Reshaping a minibinder against a Peniophora peroxiredoxin

The surface covered by the binder was a patch of loops, edged by short stretches of helix and strand, on a thioredoxin-dependent peroxiredoxin from an unclassified Peniophora. It offered a mixture of greasy side chains and polar groups.

The target sequence was: MPHPLLNKPAPTITCPNADGEDFTFTPGASGKPAVVFFVPSVGTYGCSREMCGFRDQLVDGSAFSDKAVDLIGLGPNPVKDIKTWVTDNNINYTVLSDEKGEARKAFQCGKGLMGLSEGRISFVIDNKGIVRDVMDSVINYNGHVKFALKTIEKLNGESKPVAEATPTTTAPPAEPTPSS

The starting design, a minibinder of 66 residues, was: PSAEAIEDMLGYLYDFFEQQAAEIKKMDPRRRRRRRRRLRRALRRFLRRHPELRPYESRFIRKYLN

All structures and binding outcomes here were computed by a model that judged predicted interfaces, and none was measured. Each trial altered the best design so far, called the baseline, and was compared with it.

The first trial put valine in place of Phe16, in the binder's first helix. The starting design had no reliable predicted placement on the target, so the phenylalanine had no contacts to assign. Put simply, the change was predicted to make the binder stick more tightly. The binder now had a defined position, with Val16 resting against the target's Leu113 and Ser117. A compact hydrophobic side chain probably fitted beside this loop more easily than a large ring. The variant became the baseline.

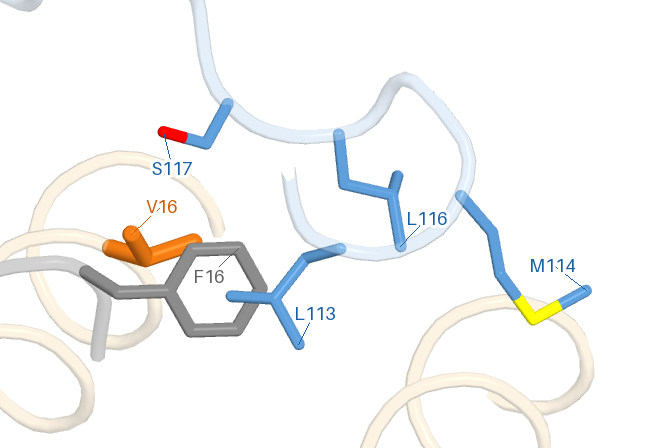
Valine in place of binder Phe16, with the old side chain gray, the new one orange, and target residues Leu113, Met114, Leu116 and Ser117 blue. Only one of the repeated predictions is pictured each time, with dashes for its possible hydrogen bonds; only those that persist from model to model count as bonds in the text.

The second trial put phenylalanine in place of Leu13 and glutamate in place of Gln20, both in the first helix. Leu13 had leaned on the target's Leu113, and Gln20 had hydrogen bonded to the backbone of its Leu116. Binding was evaluated for the pair, which hurt it badly in the prediction. The model could no longer place the binder with confidence. The ring may have crowded Leu113, or glutamate, lacking glutamine's hydrogen bond donor, may have been a poor partner for the backbone. Both changes were dropped.

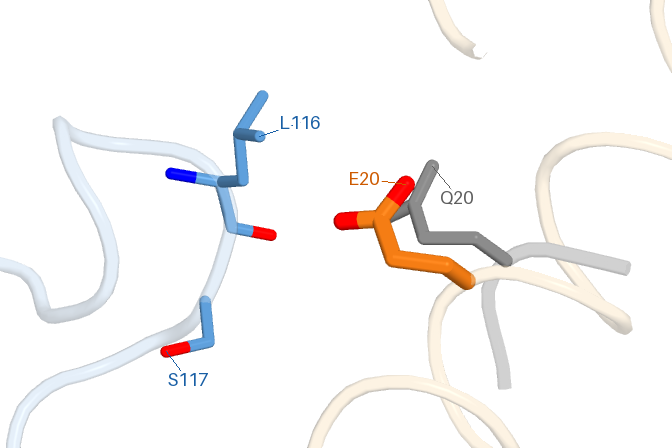
Glutamate in place of binder Gln20, shown with target Leu116 and Ser117.

The third trial put phenylalanine in place of Tyr12 and isoleucine in place of Val16. Both old residues had touched the target's Leu113 and Ser117, and Tyr12 had also met Val138 and hydrogen bonded to Ser117. The variant was expected to lose affinity. No dependable pose emerged. Losing the tyrosine hydroxyl and adding a carbon at position 16 were both plausible causes, and the baseline stayed as it was.

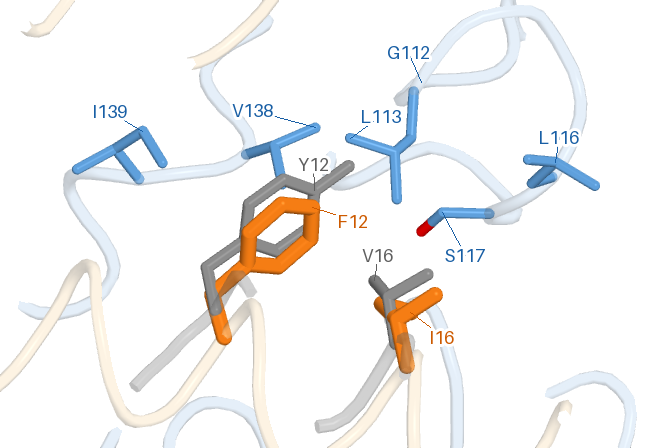
Phenylalanine in place of binder Tyr12 and isoleucine in place of Val16, shown with target Leu113, Leu116, Ser117, Val138 and Ile139.

The fourth trial put methionine in place of Tyr12, the partner of the target's Leu113, Ser117 and Val138, and valine in place of Ala42. That alanine, in the second helix, had sat against the target's Leu113 and Met114. The variant was modelled as a weaker binder than the baseline. Its placement was again uncertain. Methionine offered neither ring nor hydroxyl, and valine may have been too wide for the alanine's spot. Neither was kept.

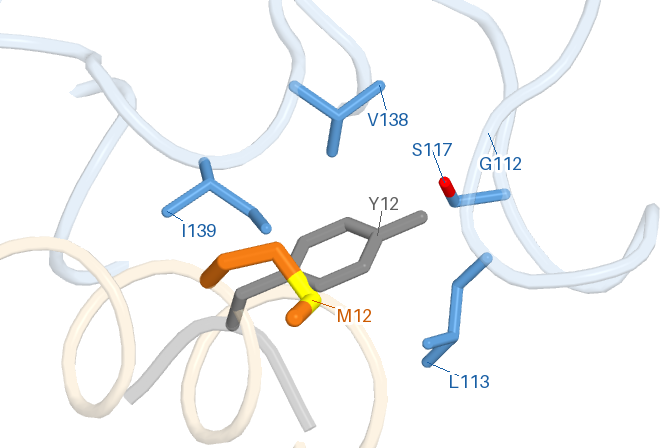
Methionine in place of binder Tyr12, shown with target Leu113, Ser117, Val138 and Ile139.

The fifth trial put serine in place of Ala42, beside the target's Leu113 and Met114, and tyrosine in place of His50, a loop residue that had only grazed its Ile139. Seemingly, the variant's predicted affinity was lower than the baseline's. The binder had no settled position. A hydroxyl may have been unwelcome between greasy side chains, although the tyrosine could also have been responsible. The pair was set aside.

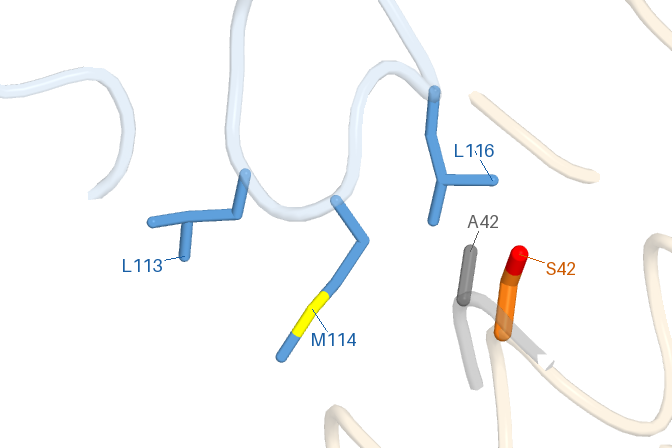
Serine in place of binder Ala42, shown with target Leu113, Met114 and Leu116.

The sixth trial put serine in place of Asp8 and alanine in place of Gln19, both in the first helix. Asp8 had lain against the target's Tyr141 and hydrogen bonded to it, while Gln19 had just brushed Ser41. Once these changes were made, the binder was predicted to grip the target far more tightly. Ser8 now rested on the target's Ile139, and Ala19 lightly touched Ser41 and Thr44. Removing a charge near Ile139, or trimming position 19, may have let the helix settle better, even at the price of a hydrogen bond. Neither change could be credited alone, and both entered the new baseline.

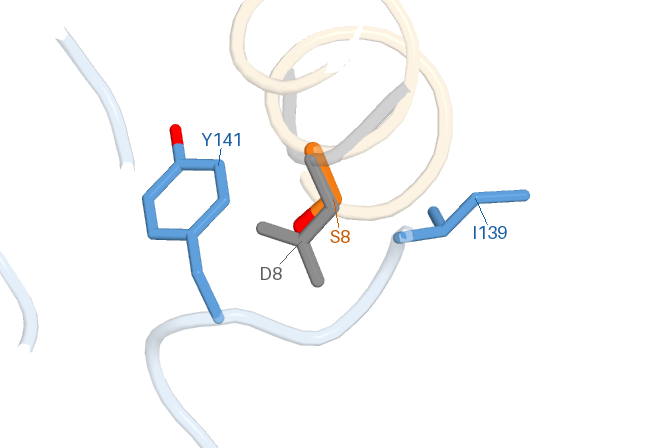
Serine in place of binder Asp8, with the old binder laid onto the new pose, shown with target Ile139 and Tyr141.

The seventh trial put leucine in place of Ser8, which had touched the target's Ile139, and serine in place of Asp28, a loop residue with no lasting target contact. In short, the binder was predicted to stick about as well as before. Leu8 reached the target's Asn140, Tyr141 and Asn142 instead of Ile139, and Ser28 still found no steady partner. The baseline was retained.

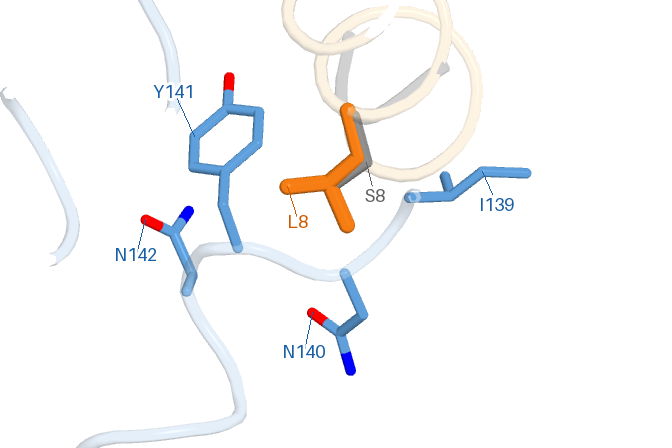
Leucine in place of binder Ser8, shown with target Ile139, Asn140, Tyr141 and Asn142.

The eighth trial put leucine in place of Ser8, the neighbor of the target's Ile139, on its own. When binding was computed, the change neither helped nor hurt appreciably. Leucine again lay along the target's Asn140, Tyr141 and Asn142. Trading Ile139 for this more polar surface apparently brought no net benefit, so touching more residues was not in itself an improvement. Ser8 stayed.

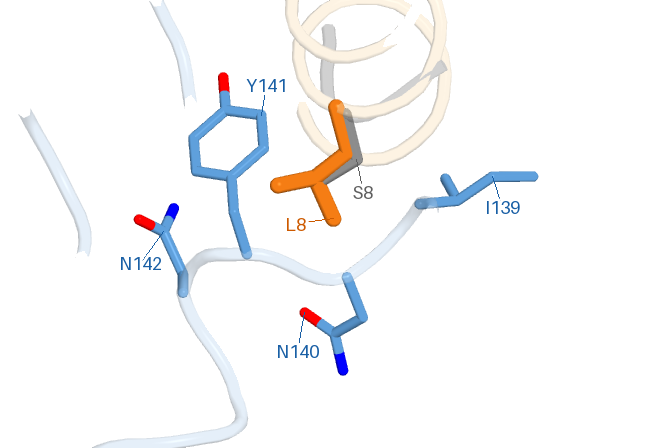
Leucine alone in place of binder Ser8, shown with target Ile139, Asn140, Tyr141 and Asn142.

The ninth trial put leucine in place of Phe46 and arginine in place of Lys63. Phe46, in the second helix, had spanned the target's Leu113 and Ile139, whereas Lys63, in the third, had made no steady contact. The variant was expected to lose a great deal of affinity. Leu46 touched only Leu113, and Arg63 remained without a partner. The binder's Ser8 gained contact with Tyr141 and its Tyr12 with Leu113, but its Tyr14 left Tyr45, and its Glu18 lost both Thr44 and a hydrogen bond to the Tyr45 backbone. Leucine's shorter reach may have unsettled the wider interface, though its effect was not isolated. Both changes were discarded.

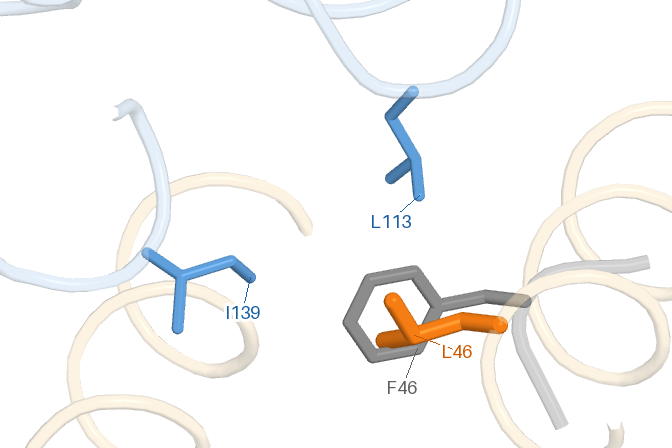
Leucine in place of binder Phe46, shown with target Leu113 and Ile139.

The tenth trial put phenylalanine in place of Tyr12 with nothing else altered. In this baseline the tyrosine had nestled against the target's Ser117, Val138 and Ile139 and hydrogen bonded to Ser117. The variant was a weaker predicted binder than the baseline. Phe12 kept Val138 and Ile139 and picked up Leu113, but lost Ser117, and the binder's Ala42 parted from Met114. Since only a hydroxyl had been removed, its bond to Ser117 probably helped to position the ring, in keeping with both earlier replacements here. Tyr12 was retained.

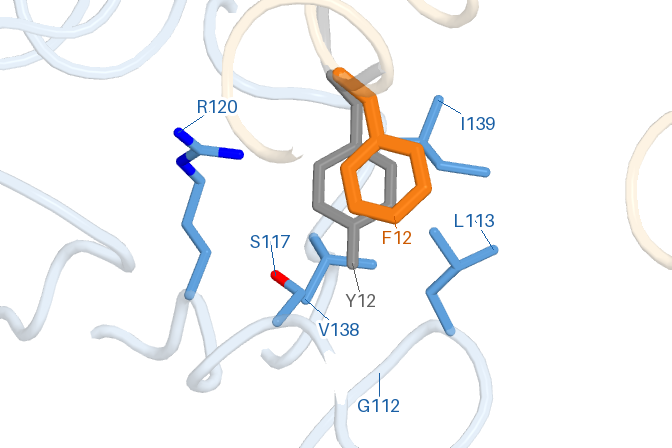
Phenylalanine in place of binder Tyr12, shown with target Leu113, Ser117, Arg120, Val138 and Ile139.

The eleventh trial put alanine in place of Ser8, which had rested on the target's Ile139, and leucine in place of Glu23, a first-helix residue with no regular target contact. The variant's computed affinity appeared much lower than the baseline's. Ala8 merely skimmed Ile139 and Tyr141, and Leu23 made no stable contact. Looser packing at position 8 may have contributed, but the contacts did not explain so large a loss. Neither change was carried forward.

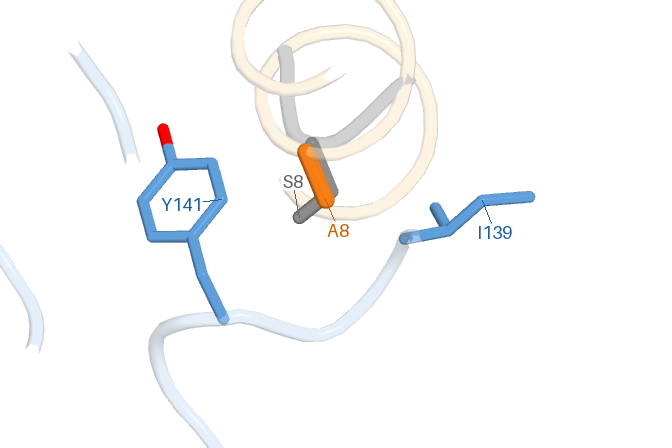
Alanine in place of binder Ser8, shown with target Ile139 and Tyr141.

The twelfth trial put asparagine in place of Phe46, the bridge between the target's Leu113 and Ile139, and glutamine in place of Lys63, which had no steady partner. With these changes made, the binder was predicted to grip far more loosely. Asn46 met only Leu113, and Gln63 stayed clear of the target. A short polar side chain probably suited this greasy spot poorly and, like leucine, it missed Ile139. However, Lys63 had been altered in both trials and could not be excluded as a cause. The baseline stood.

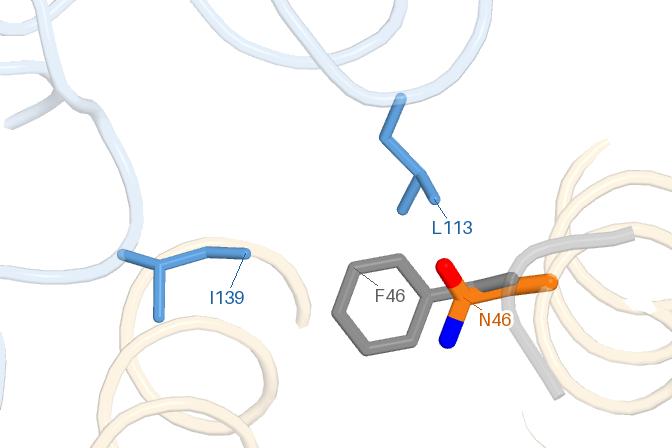
Asparagine in place of binder Phe46, shown with target Leu113 and Ile139.

The thirteenth trial put glutamine in place of Glu18, in the first helix. The glutamate had lain against the target's Thr44 and hydrogen bonded to the backbone of Tyr45. Put simply, the modelled binder stuck about as it had before. Gln18 preserved both interactions, suggesting that shape and hydrogen bonding mattered more here than negative charge. Glu18 remained in the baseline.

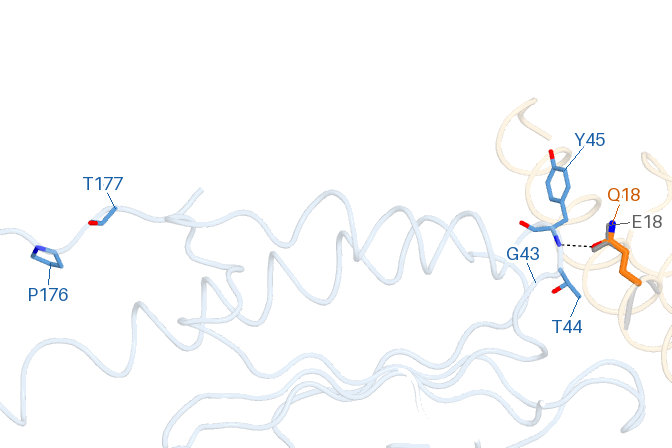
Glutamine in place of binder Glu18, shown with target Gly43, Thr44 and Tyr45.

The fourteenth trial put methionine in place of Phe46, which had contacted the target's Leu113 and Ile139. Binding was evaluated, and the prediction showed neither clear help nor harm. Met46 held on to Ile139 and gave up Leu113, which the binder's Tyr12 now touched. Long, flexible methionine thus kept the contact that leucine and asparagine had lost, suggesting that reaching Ile139 mattered more than having a ring. With nothing gained, Phe46 stayed.

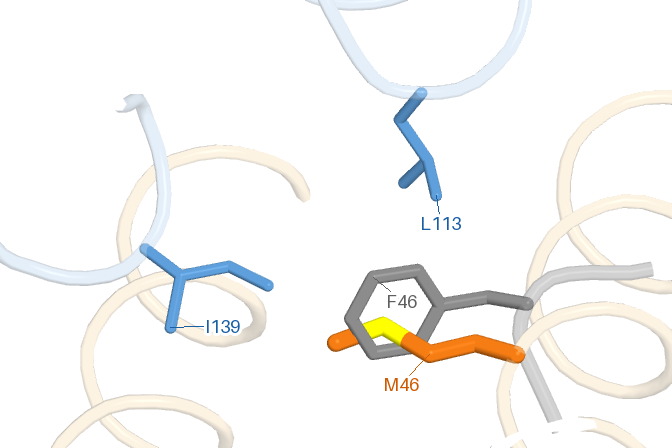
Methionine in place of binder Phe46, shown with target Leu113 and Ile139.

The fifteenth trial put isoleucine in place of Leu39 and leucine in place of Ala42, both in the second helix. Leu39 had leaned on the target's Leu116, and Ala42 on its Leu113 and Met114. The variant was expected to lose much of its affinity. Ile39 had no persistent contact, and Leu42 touched Leu116 instead of the alanine's partners. The binder's Tyr12 gained packing and a backbone hydrogen bond with Leu113, while its Val16 moved from Leu113 to Leu116. Its Gln20 lost the bond to the Leu116 backbone, and its Arg38 no longer lay against that residue. Extra bulk at position 42, or altered branching at 39, probably disturbed the fit around this target loop. Both changes were rejected.

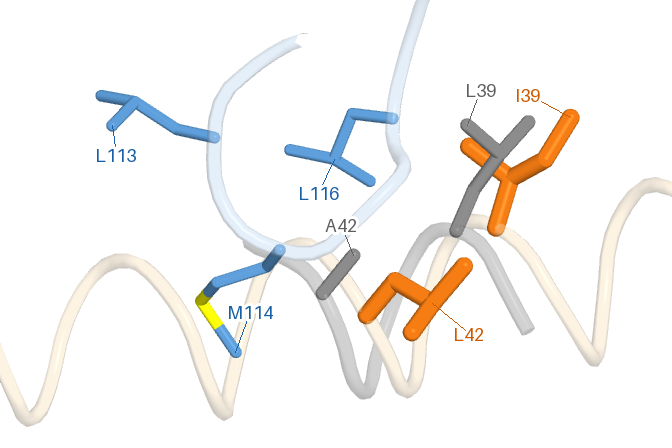
Leucine in place of binder Ala42 and isoleucine in place of Leu39, shown with target Leu113, Met114 and Leu116.

The best design overall came from the sixth trial, with valine in place of Phe16, serine in place of Asp8 and alanine in place of Gln19. It was predicted to bind far better than the starting design, through a confidently modelled interface.

Its sequence was: PSAEAIESMLGYLYDVFEAQAAEIKKMDPRRRRRRRRRLRRALRRFLRRHPELRPYESRFIRKYLN

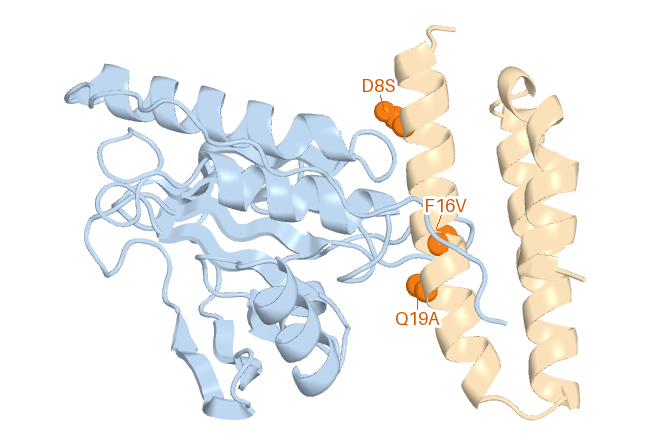
The whole final complex, with the target pale blue, the binder pale orange, and side chains that differ from the start as orange spheres.

Overall, the predictions favored a binder whose first two helices covered the target's Leu113, Met114, Leu116 and Ile139 with well-sized side chains. The best supported binder choices were compact valine at 16, tyrosine at 12 for its bond to Ser117, and a hydrophobic residue at 46 able to reach Ile139, either phenylalanine or methionine. Serine or leucine served at position 8, and alanine at 19 had arrived together with the serine. Small Ala42 and Leu39 appeared worth preserving, though they were only changed in pairs. The binder's Met9 and Arg45 added packing on Ile139 and Met114, respectively.

Polar contacts completed the modelled interface. The binder's Asp15, never varied, formed a salt bridge with the target's Arg120 and hydrogen bonded to Thr44 and the backbone of Tyr45, Gly46 and Cys47. Beside it, the binder's Tyr14 lay on Tyr45, and either glutamate or glutamine at 18 bonded to that residue's backbone. The binder's Gln20 and Arg38 held the backbone of Leu116 and Met114, respectively. The predictions argued against removing the Tyr12 hydroxyl or restoring a large ring at 16 and, less certainly, against shortening position 46, adding bulk or polarity at 42, or combining a ring at 13 with an acid at 20.